# A nanobody against the copper chaperone NosL

The starting design is a 113-residue nanobody that sits with all three CDR loops against NosL from Flavobacterium.

Starting nanobody: QVQLQESGGGLVQPGGSLRLSCAASGTFTLSWSVGWYRQAPGKERELVASISIRGKTNYAESVEGRFTISRDNVKNTLYLQMNSLKPEDTAMYYCRDSDTDSWGQGTQVTVSS

NosL target: MRVLYRILLFFSFIFSLSCGSDKPQPIKLNIDSCDFCKMTISNPQFSCQIITDKGRCYKFDDLSCLLQYIRNTKIKAVYVSDYLNKNMISANDGFFVKHINFKSPMNGNIACFSNLKESKKYQSKLHTDVLNWKELTQIYKSY

Modelled complex:
């Protein structure tokens, strides 16, 4: 009875940790690897992550890696680093710009901005578009 | 990654028209910024027109009103309709995908009587 209670409590604690998180998890630069391309995550301007329905976190060094990974995966949340301040934001609140000048680690070259005004500066300078998360995912679902 | 092939260039008289086409492999529909550039002999390569994934266009002042850029995402093709052509439009015309910094081989446009 006492040993059985300890095993049940330990198993319950582990199960609760697996189901509990919908907040962004820390990404350990120069330690964590991209779950798609397997390269070490070293540039905080482009790091990003997903949280699955089960609360598991998958981490990426480039938004292009994340977009390829989620094509066939149901996800609870997506977090992307702001290009300028490097803070992790919800992808649903992000403004996305793509251009070769961003020079992301896997050449996906998509930068995320939490501030619309900043994203529009890059849009004008680079002669391109600003997309929201819904639009971005719709474009990338085909491939 | 992206392979680009221009066509539609040629010799045309002043005031004439040409339509350039740029065929792309595979990923052209994902490119957010694509465009046409030109280079006349002895001059720098210059932007002629660009079009974004949402269809927003940008034109060099020298061609605005005469040239029209368009993209067909189903056919994976970029077009440049050139009307009211002038001798100063004579150049090698290049298709560019700015997302991948990919260039085509070019197609020659010569406007001469």
């Amino acid at each position: 009875m006492r040993v059985l209670y300890r095993i049940l409590l330990f198993f319950s604690f582990i199960f609760s940790l697996s189901c509990g998180s919908d907040k962004p998890q820390p990404i350990k630069l120069n330690i964590d690897s991209c779950d798609f391309c397997k390269m070490t995550i070293s540039n905080p301007q482009f790091s990003c992550q997903i949280i699955t329905d089960k609360g598991r976190c998958y981490k990426f060094d480039d938004l292009s890696c994340l977009l390829q990974y989620i094509r066939n995966t149901k996800i609870k949340a997506v977090y992307v680093s702001d290009y300028l301040n490097k803070n992790m934001i919800s992808a649903n609140d992000g403004f996305f710009v793509k251009h070769i000048n961003f020079k992301s680690p896997m050449n996906g070259n998509i930068a995320c901005f939490s501030n619309l005004k900043e994203s529009k500066k890059y849009q004008s300078k680079l002669h391109t578009d600003v997309l929201n998360w819904k639009e971005l995912t719709q474009i990338y679902k085909s491939y | 990654q992206v392979q680009l092939q221009e066509s539609g260039g040629g010799l045309v008289q002043p005031g004439g028209s040409l339509r350039l086409s740029c065929a792309a492999s595979g990923t052209f529909t994902l490119s957010w910024s694509v465009g046409w550039y030109r280079q006349a002999p002895g001059k720098e390569r210059e932007l002629v027109a660009s079009i974004s994934i949402r269809g927003k266009t940008n034109y060099a002042e020298s061609v605005e009103g005469r040239f029209t850029i368009s993209r067909d995402n189903v056919k994976n093709t970029l077009y440049l309709q050139m009307n009211s052509l002038k001798p100063e439009d004579t150049a090698m015309y290049y298709c560019r995908d700015s997302d991948t910094d990919s260039w085509g081989q070019g197609t020659q446009v010569t406007v001469s009587s």

Numbering runs sequentially along each chain, not by an antibody scheme. In CDR1, Trp32 rests on the target's Phe96, Val97, Lys98, Leu131 and Leu136. CDR2 meets the target loop around Asp129, with the binder's Arg54 forming a salt bridge to target Glu135. In CDR3, Asp99 pairs with target Lys98.

Every structure and outcome here is a computed prediction, not an experimental measurement. Each candidate mutates the best design so far and is compared with it.

## F28L + S98N

What do Leu28 and Asn98 do for the binder? Together they are predicted to be helpful, and both are kept. Position 28 has no stable contact either way. Ser98 only grazed the target, whereas Asn98 makes a backbone-to-backbone hydrogen bond with target Ile100, which may steady CDR3.

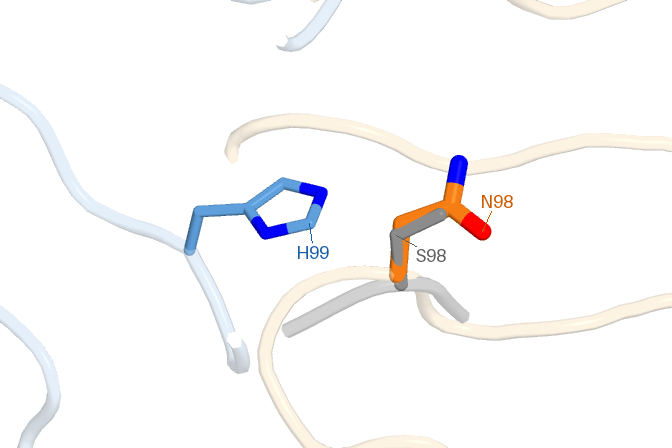
S98N near target His99, with the old side chain gray, the new one orange and the target blue, as in all close-ups. Only one of the repeated predictions is pictured each time, with dashes for its possible hydrogen bonds; the discussion ignores those that don't recur across predictions.

## R54L + N98S

What about leucine at 54, with serine back at 98? The pair is predicted to be very helpful and becomes the best design so far. Arg54's salt bridge and hydrogen bonds give way to Leu54 packing on the target's Leu131, Glu135 and Ile139, a largely greasy patch that plausibly suits leucine. Ser98 gives up the backbone bond but now hydrogen-bonds to target Thr128.

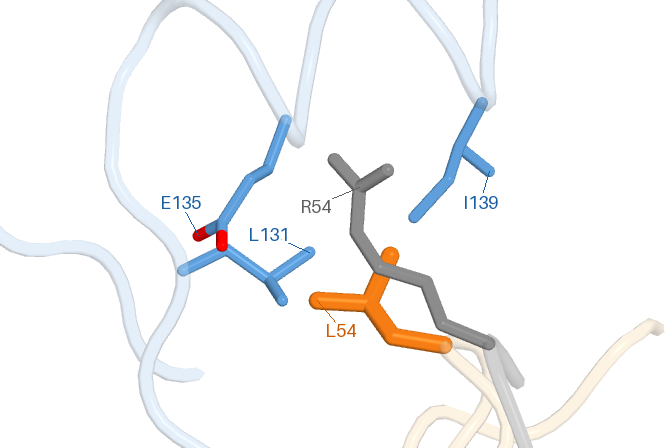
R54L beside target Leu131, Glu135 and Ile139, with the old binder overlaid on the new pose.

## L30I + L54W

How do isoleucine at 30 and tryptophan at 54 fare? They are predicted to be harmful and are dropped. Ile30 touches target Tyr143 as Leu30 did. Trp54 reaches target Gln138 but leaves Leu131, suggesting that the ring is too bulky to sit where leucine does.

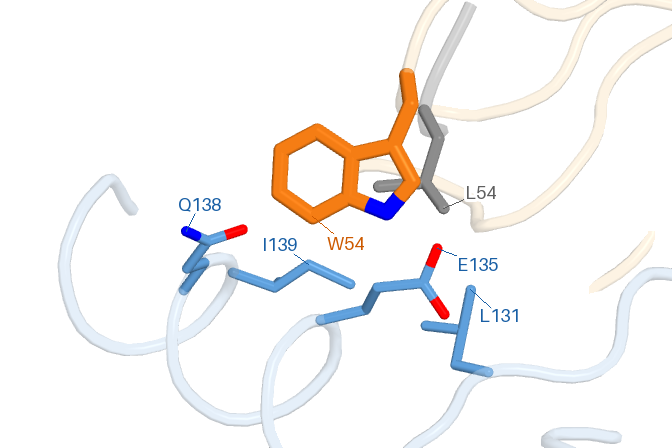
L54W with target Leu131, Glu135, Gln138 and Ile139.

## L28F + V34M

What happens with Phe28 restored and methionine at 34? The prediction is a harmful change, so neither stays. Unlike Leu28, Phe28 packs on the target, including Leu67, Tyr140 and Tyr143, while position 34 still makes no stable contact. The binder's Ser33 and Ser52 lose their packing on target Thr128 and Asp129, which may outweigh the gain.

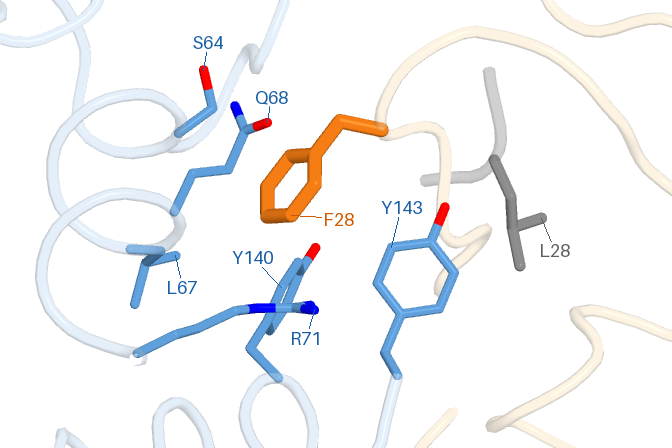
L28F near target Leu67, Tyr140 and Tyr143, with the old binder overlaid on the new pose.

## W32Q + R96S

What follows from two smaller, polar residues? This candidate is predicted to be very harmful and is discarded. It has no reliable placement on the target. Trp32 had filled a mostly hydrophobic site, and Arg96 had hydrogen-bonded to the backbone of target Leu126 and His127. Either loss could be responsible.

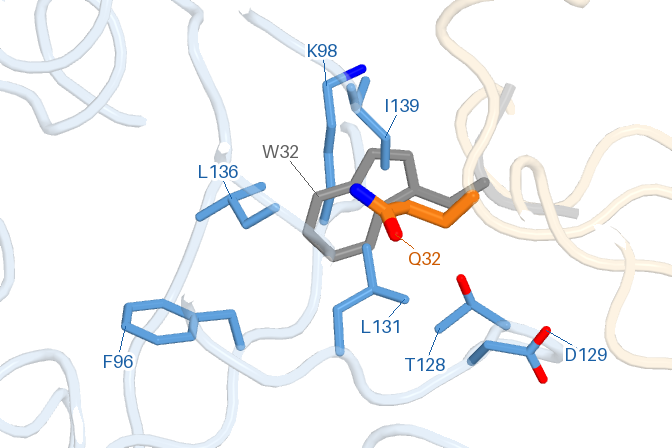
W32Q with target residues including Phe96, Lys98, Leu131 and Leu136.

## S33V + K56R

How does the binder respond to Val33 and Arg56? These mutations are predicted to be helpful, and both are carried forward. Val33 extends serine's packing from target Thr128 to Asp129. Lys56 had no lasting contact, but Arg56 forms salt bridges with target Asp129 and Glu135, perhaps because its broad guanidinium group can span both acids.

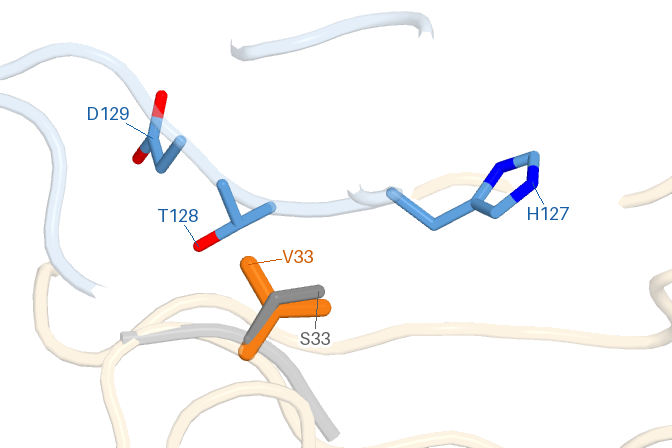
S33V beside target His127, Thr128 and Asp129.

## T100R + D101Y

What do larger residues do at the end of CDR3? A very harmful effect is predicted, and they are left behind. Arg100 finds no partner, while Tyr101 trades Asp101's contact with target His99 for Ile100 and Asn101. The binder's Arg96 and Ser98 lose their hydrogen bonds to target residues 126–128, possibly because CDR3 is drawn away.

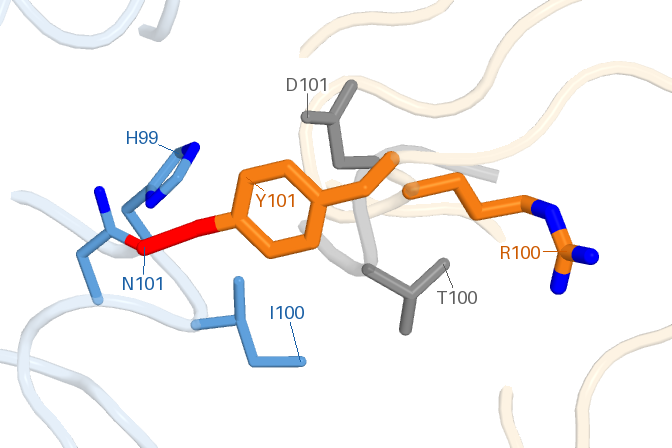
D101Y and T100R near target His99, Ile100 and Asn101, with the old binder overlaid on the new pose.

## L30P + D99N

What comes of proline at 30 and an amide at 99? The combination is predicted to be very harmful and is not kept. Pro30 adds contacts with target Lys98 and Tyr140. Asn99 gains hydrogen bonds but, being neutral, cannot keep the salt bridge to target Lys98. That loss may matter, as may the broken hydrogen bonds of the binder's Arg96 and Ser98.

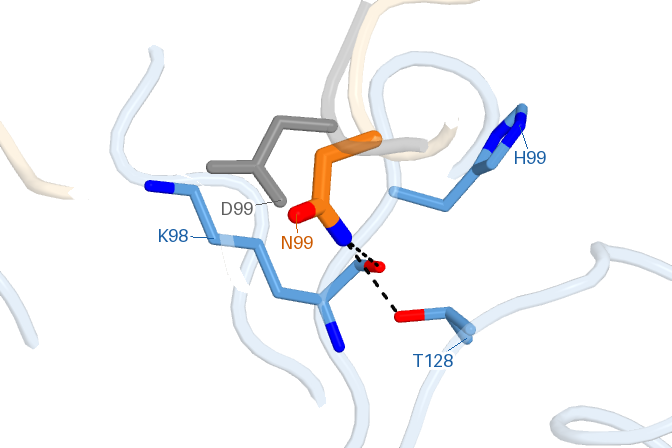
D99N with target Lys98, His99 and Thr128.

## L30I + D101H

How does Ile30 fare alongside histidine at 101? This pairing is predicted to be very harmful, so it is set aside. Ile30 still meets target Tyr143, and His101 packs on target Ile100 instead of His99. The binder's Trp32, Val33 and Leu54 each lose a contact, though these small shifts do not clearly explain so large a drop.

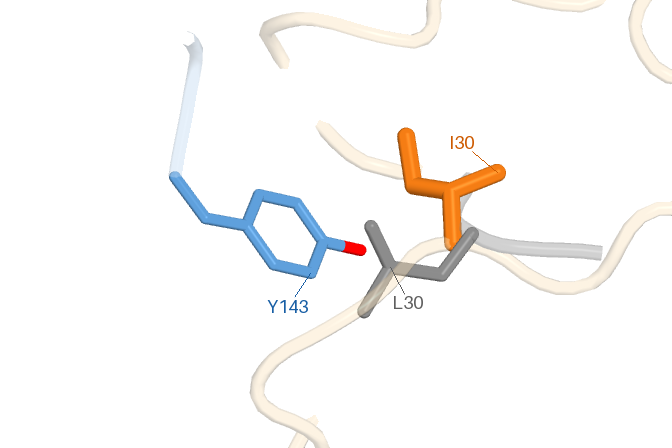
L30I beside target Tyr143.

## V33S + R56N

What if 33 returns to serine and 56 becomes asparagine? The result is predicted to be very harmful, and Val33 and Arg56 remain. Ser33 keeps target Thr128 but loses Asp129. Asn56, short and uncharged, forfeits both salt bridges, probably leaving the target's acids less well matched.

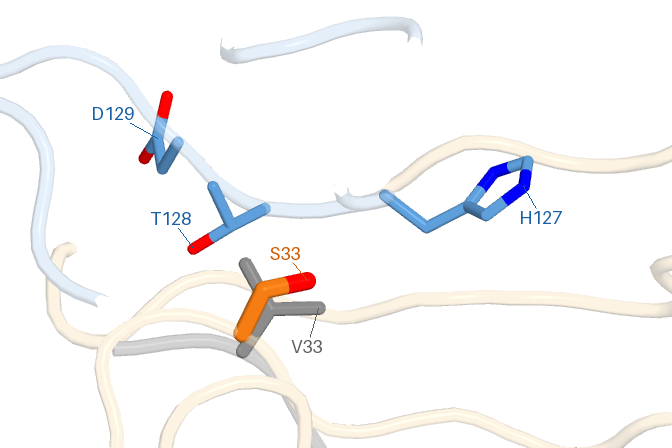
V33S with target His127, Thr128 and Asp129.

## S52R + R56I

What happens when arginine moves from 56 to 52? The move is predicted to be very harmful and is not adopted. Arg52 adds a salt bridge to target Asp129, where Ser52 only packed, but Ile56 engages neither acid. The binder's Arg96 and Ser98 also lose their hydrogen bonds, so the charge's position appears to matter.

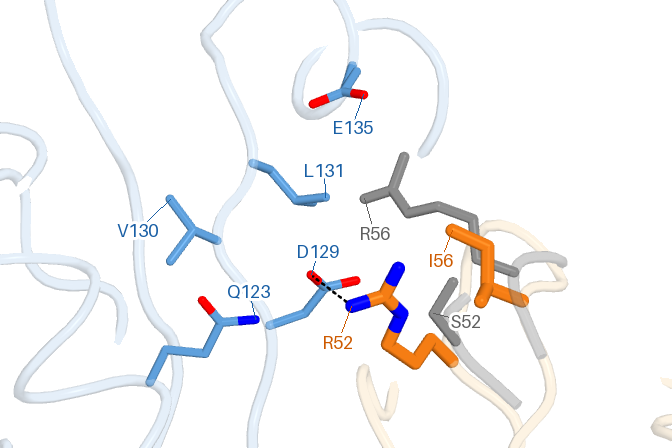
R56I and S52R near target Asp129, Leu131 and Glu135.

## D99Y + T100L

How do tyrosine and leucine suit CDR3? They are predicted to be very harmful, and neither survives. Tyr99 packs on target His99 and Ile100 and hydrogen-bonds to Asn109, but gives up the Lys98 salt bridge and the Ile100 backbone bond. Leu100 loses even threonine's faint contact. Added bulk seems a poor substitute for the charge pair.

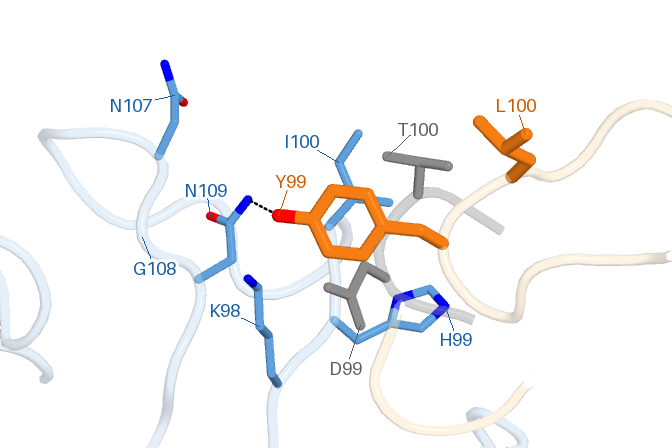
D99Y and T100L near target Lys98, His99, Ile100 and Asn109.

## L54K + R96Q

What about lysine at 54 and glutamine at 96? The predicted effect is very harmful, so both are dropped. The binder shifts, and Lys54 takes over Arg56's salt bridge to target Glu135 while losing leucine's packing on Ile139. The shorter Gln96 makes neither of arginine's hydrogen bonds to the target backbone. Both changes could contribute.

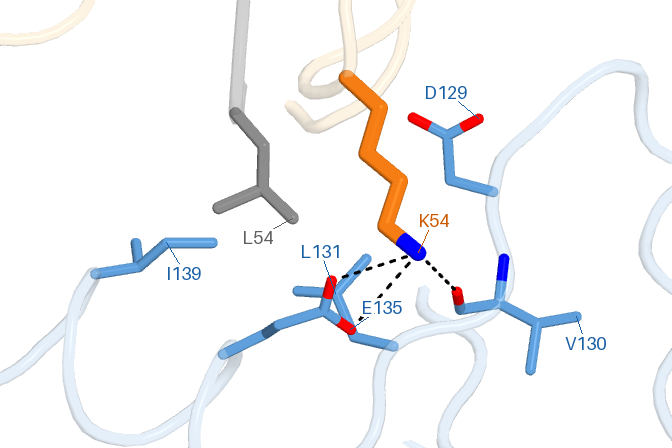
L54K with target Asp129, Val130, Leu131, Glu135 and Ile139.

## L54G + R56G

What do two glycines do in CDR2? They are predicted to be very harmful and go no further. Without side chains, position 54 loses its packing and 56 its salt bridges to target Asp129 and Glu135. Glycine may also loosen the loop.

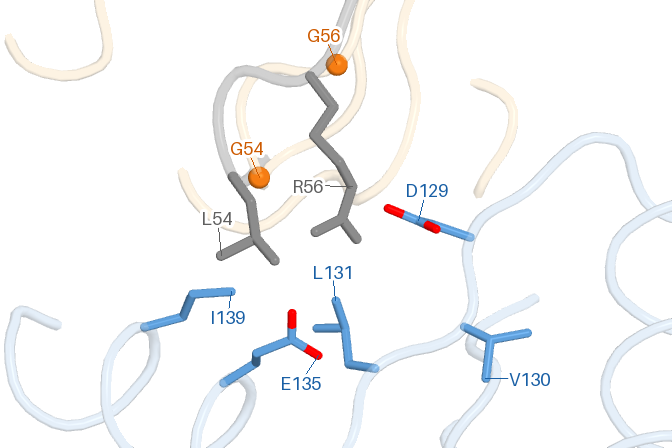
R56G and L54G near target Asp129, Leu131, Glu135 and Ile139.

## L30F + S98G

How do Phe30 and Gly98 compare with leucine and serine? This candidate is predicted to be harmful and is not retained. Phe30 preserves the contact with target Tyr143. Gly98 has no hydroxyl to bond with target Thr128, a plausible cost despite new contacts from the binder's Thr100 and Asp101.

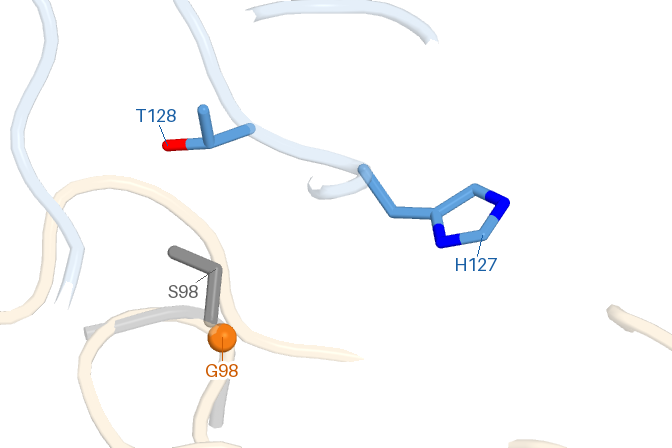
S98G beside target His127 and Thr128.

## L30F + L54I

And Phe30 with isoleucine at 54? The pair is predicted to be harmless but brings no gain, so the best design so far stands. Ile54 covers the same three target residues as leucine. Phe30 leaves target Tyr143 and only brushes Lys98, suggesting that the Tyr143 contact is dispensable.

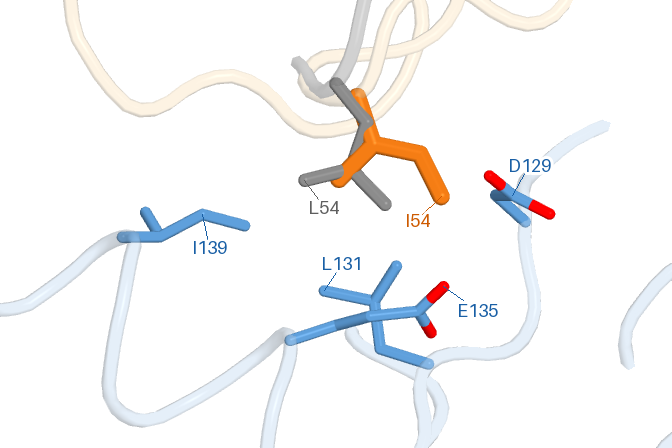
L54I with target Asp129, Leu131, Glu135 and Ile139.

## What NosL wants from a binder

The best design overall carries F28L + S33V + R54L + K56R. It is predicted to be far better than the start, with a confidently modelled interface.

Final nanobody: QVQLQESGGGLVQPGGSLRLSCAASGTLTLSWVVGWYRQAPGKERELVASISILGRTNYAESVEGRFTISRDNVKNTLYLQMNSLKPEDTAMYYCRDSDTDSWGQGTQVTVSS

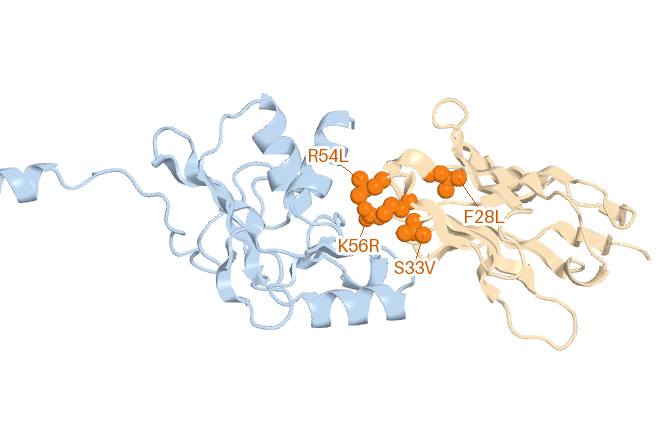
The final complex, with NosL pale blue, the binder pale orange and side chains that differ from the start as orange spheres.

Because mutations came in pairs, individual roles are inferences. The predictions favor two hydrophobic anchors on the binder: Trp32 in the site around target Phe96, Ile110 and Leu136, and a medium aliphatic residue at 54, leucine or isoleucine, against target Leu131 and Ile139.

Around these they favor well-placed polar groups. Arg56 pairs with target Asp129 and Glu135, and Asp99 with target Lys98. Arg96 and Ser98, helped by Val33's packing, hold the target loop from Leu126 to Asp129. Position 30 looks more forgiving.

The predictions disfavor removing those charges, putting tryptophan, glycine or a positive residue at 54, and enlarging residues 99–101. New contacts at the rim seem a poor trade when they loosen the hold on that central target loop.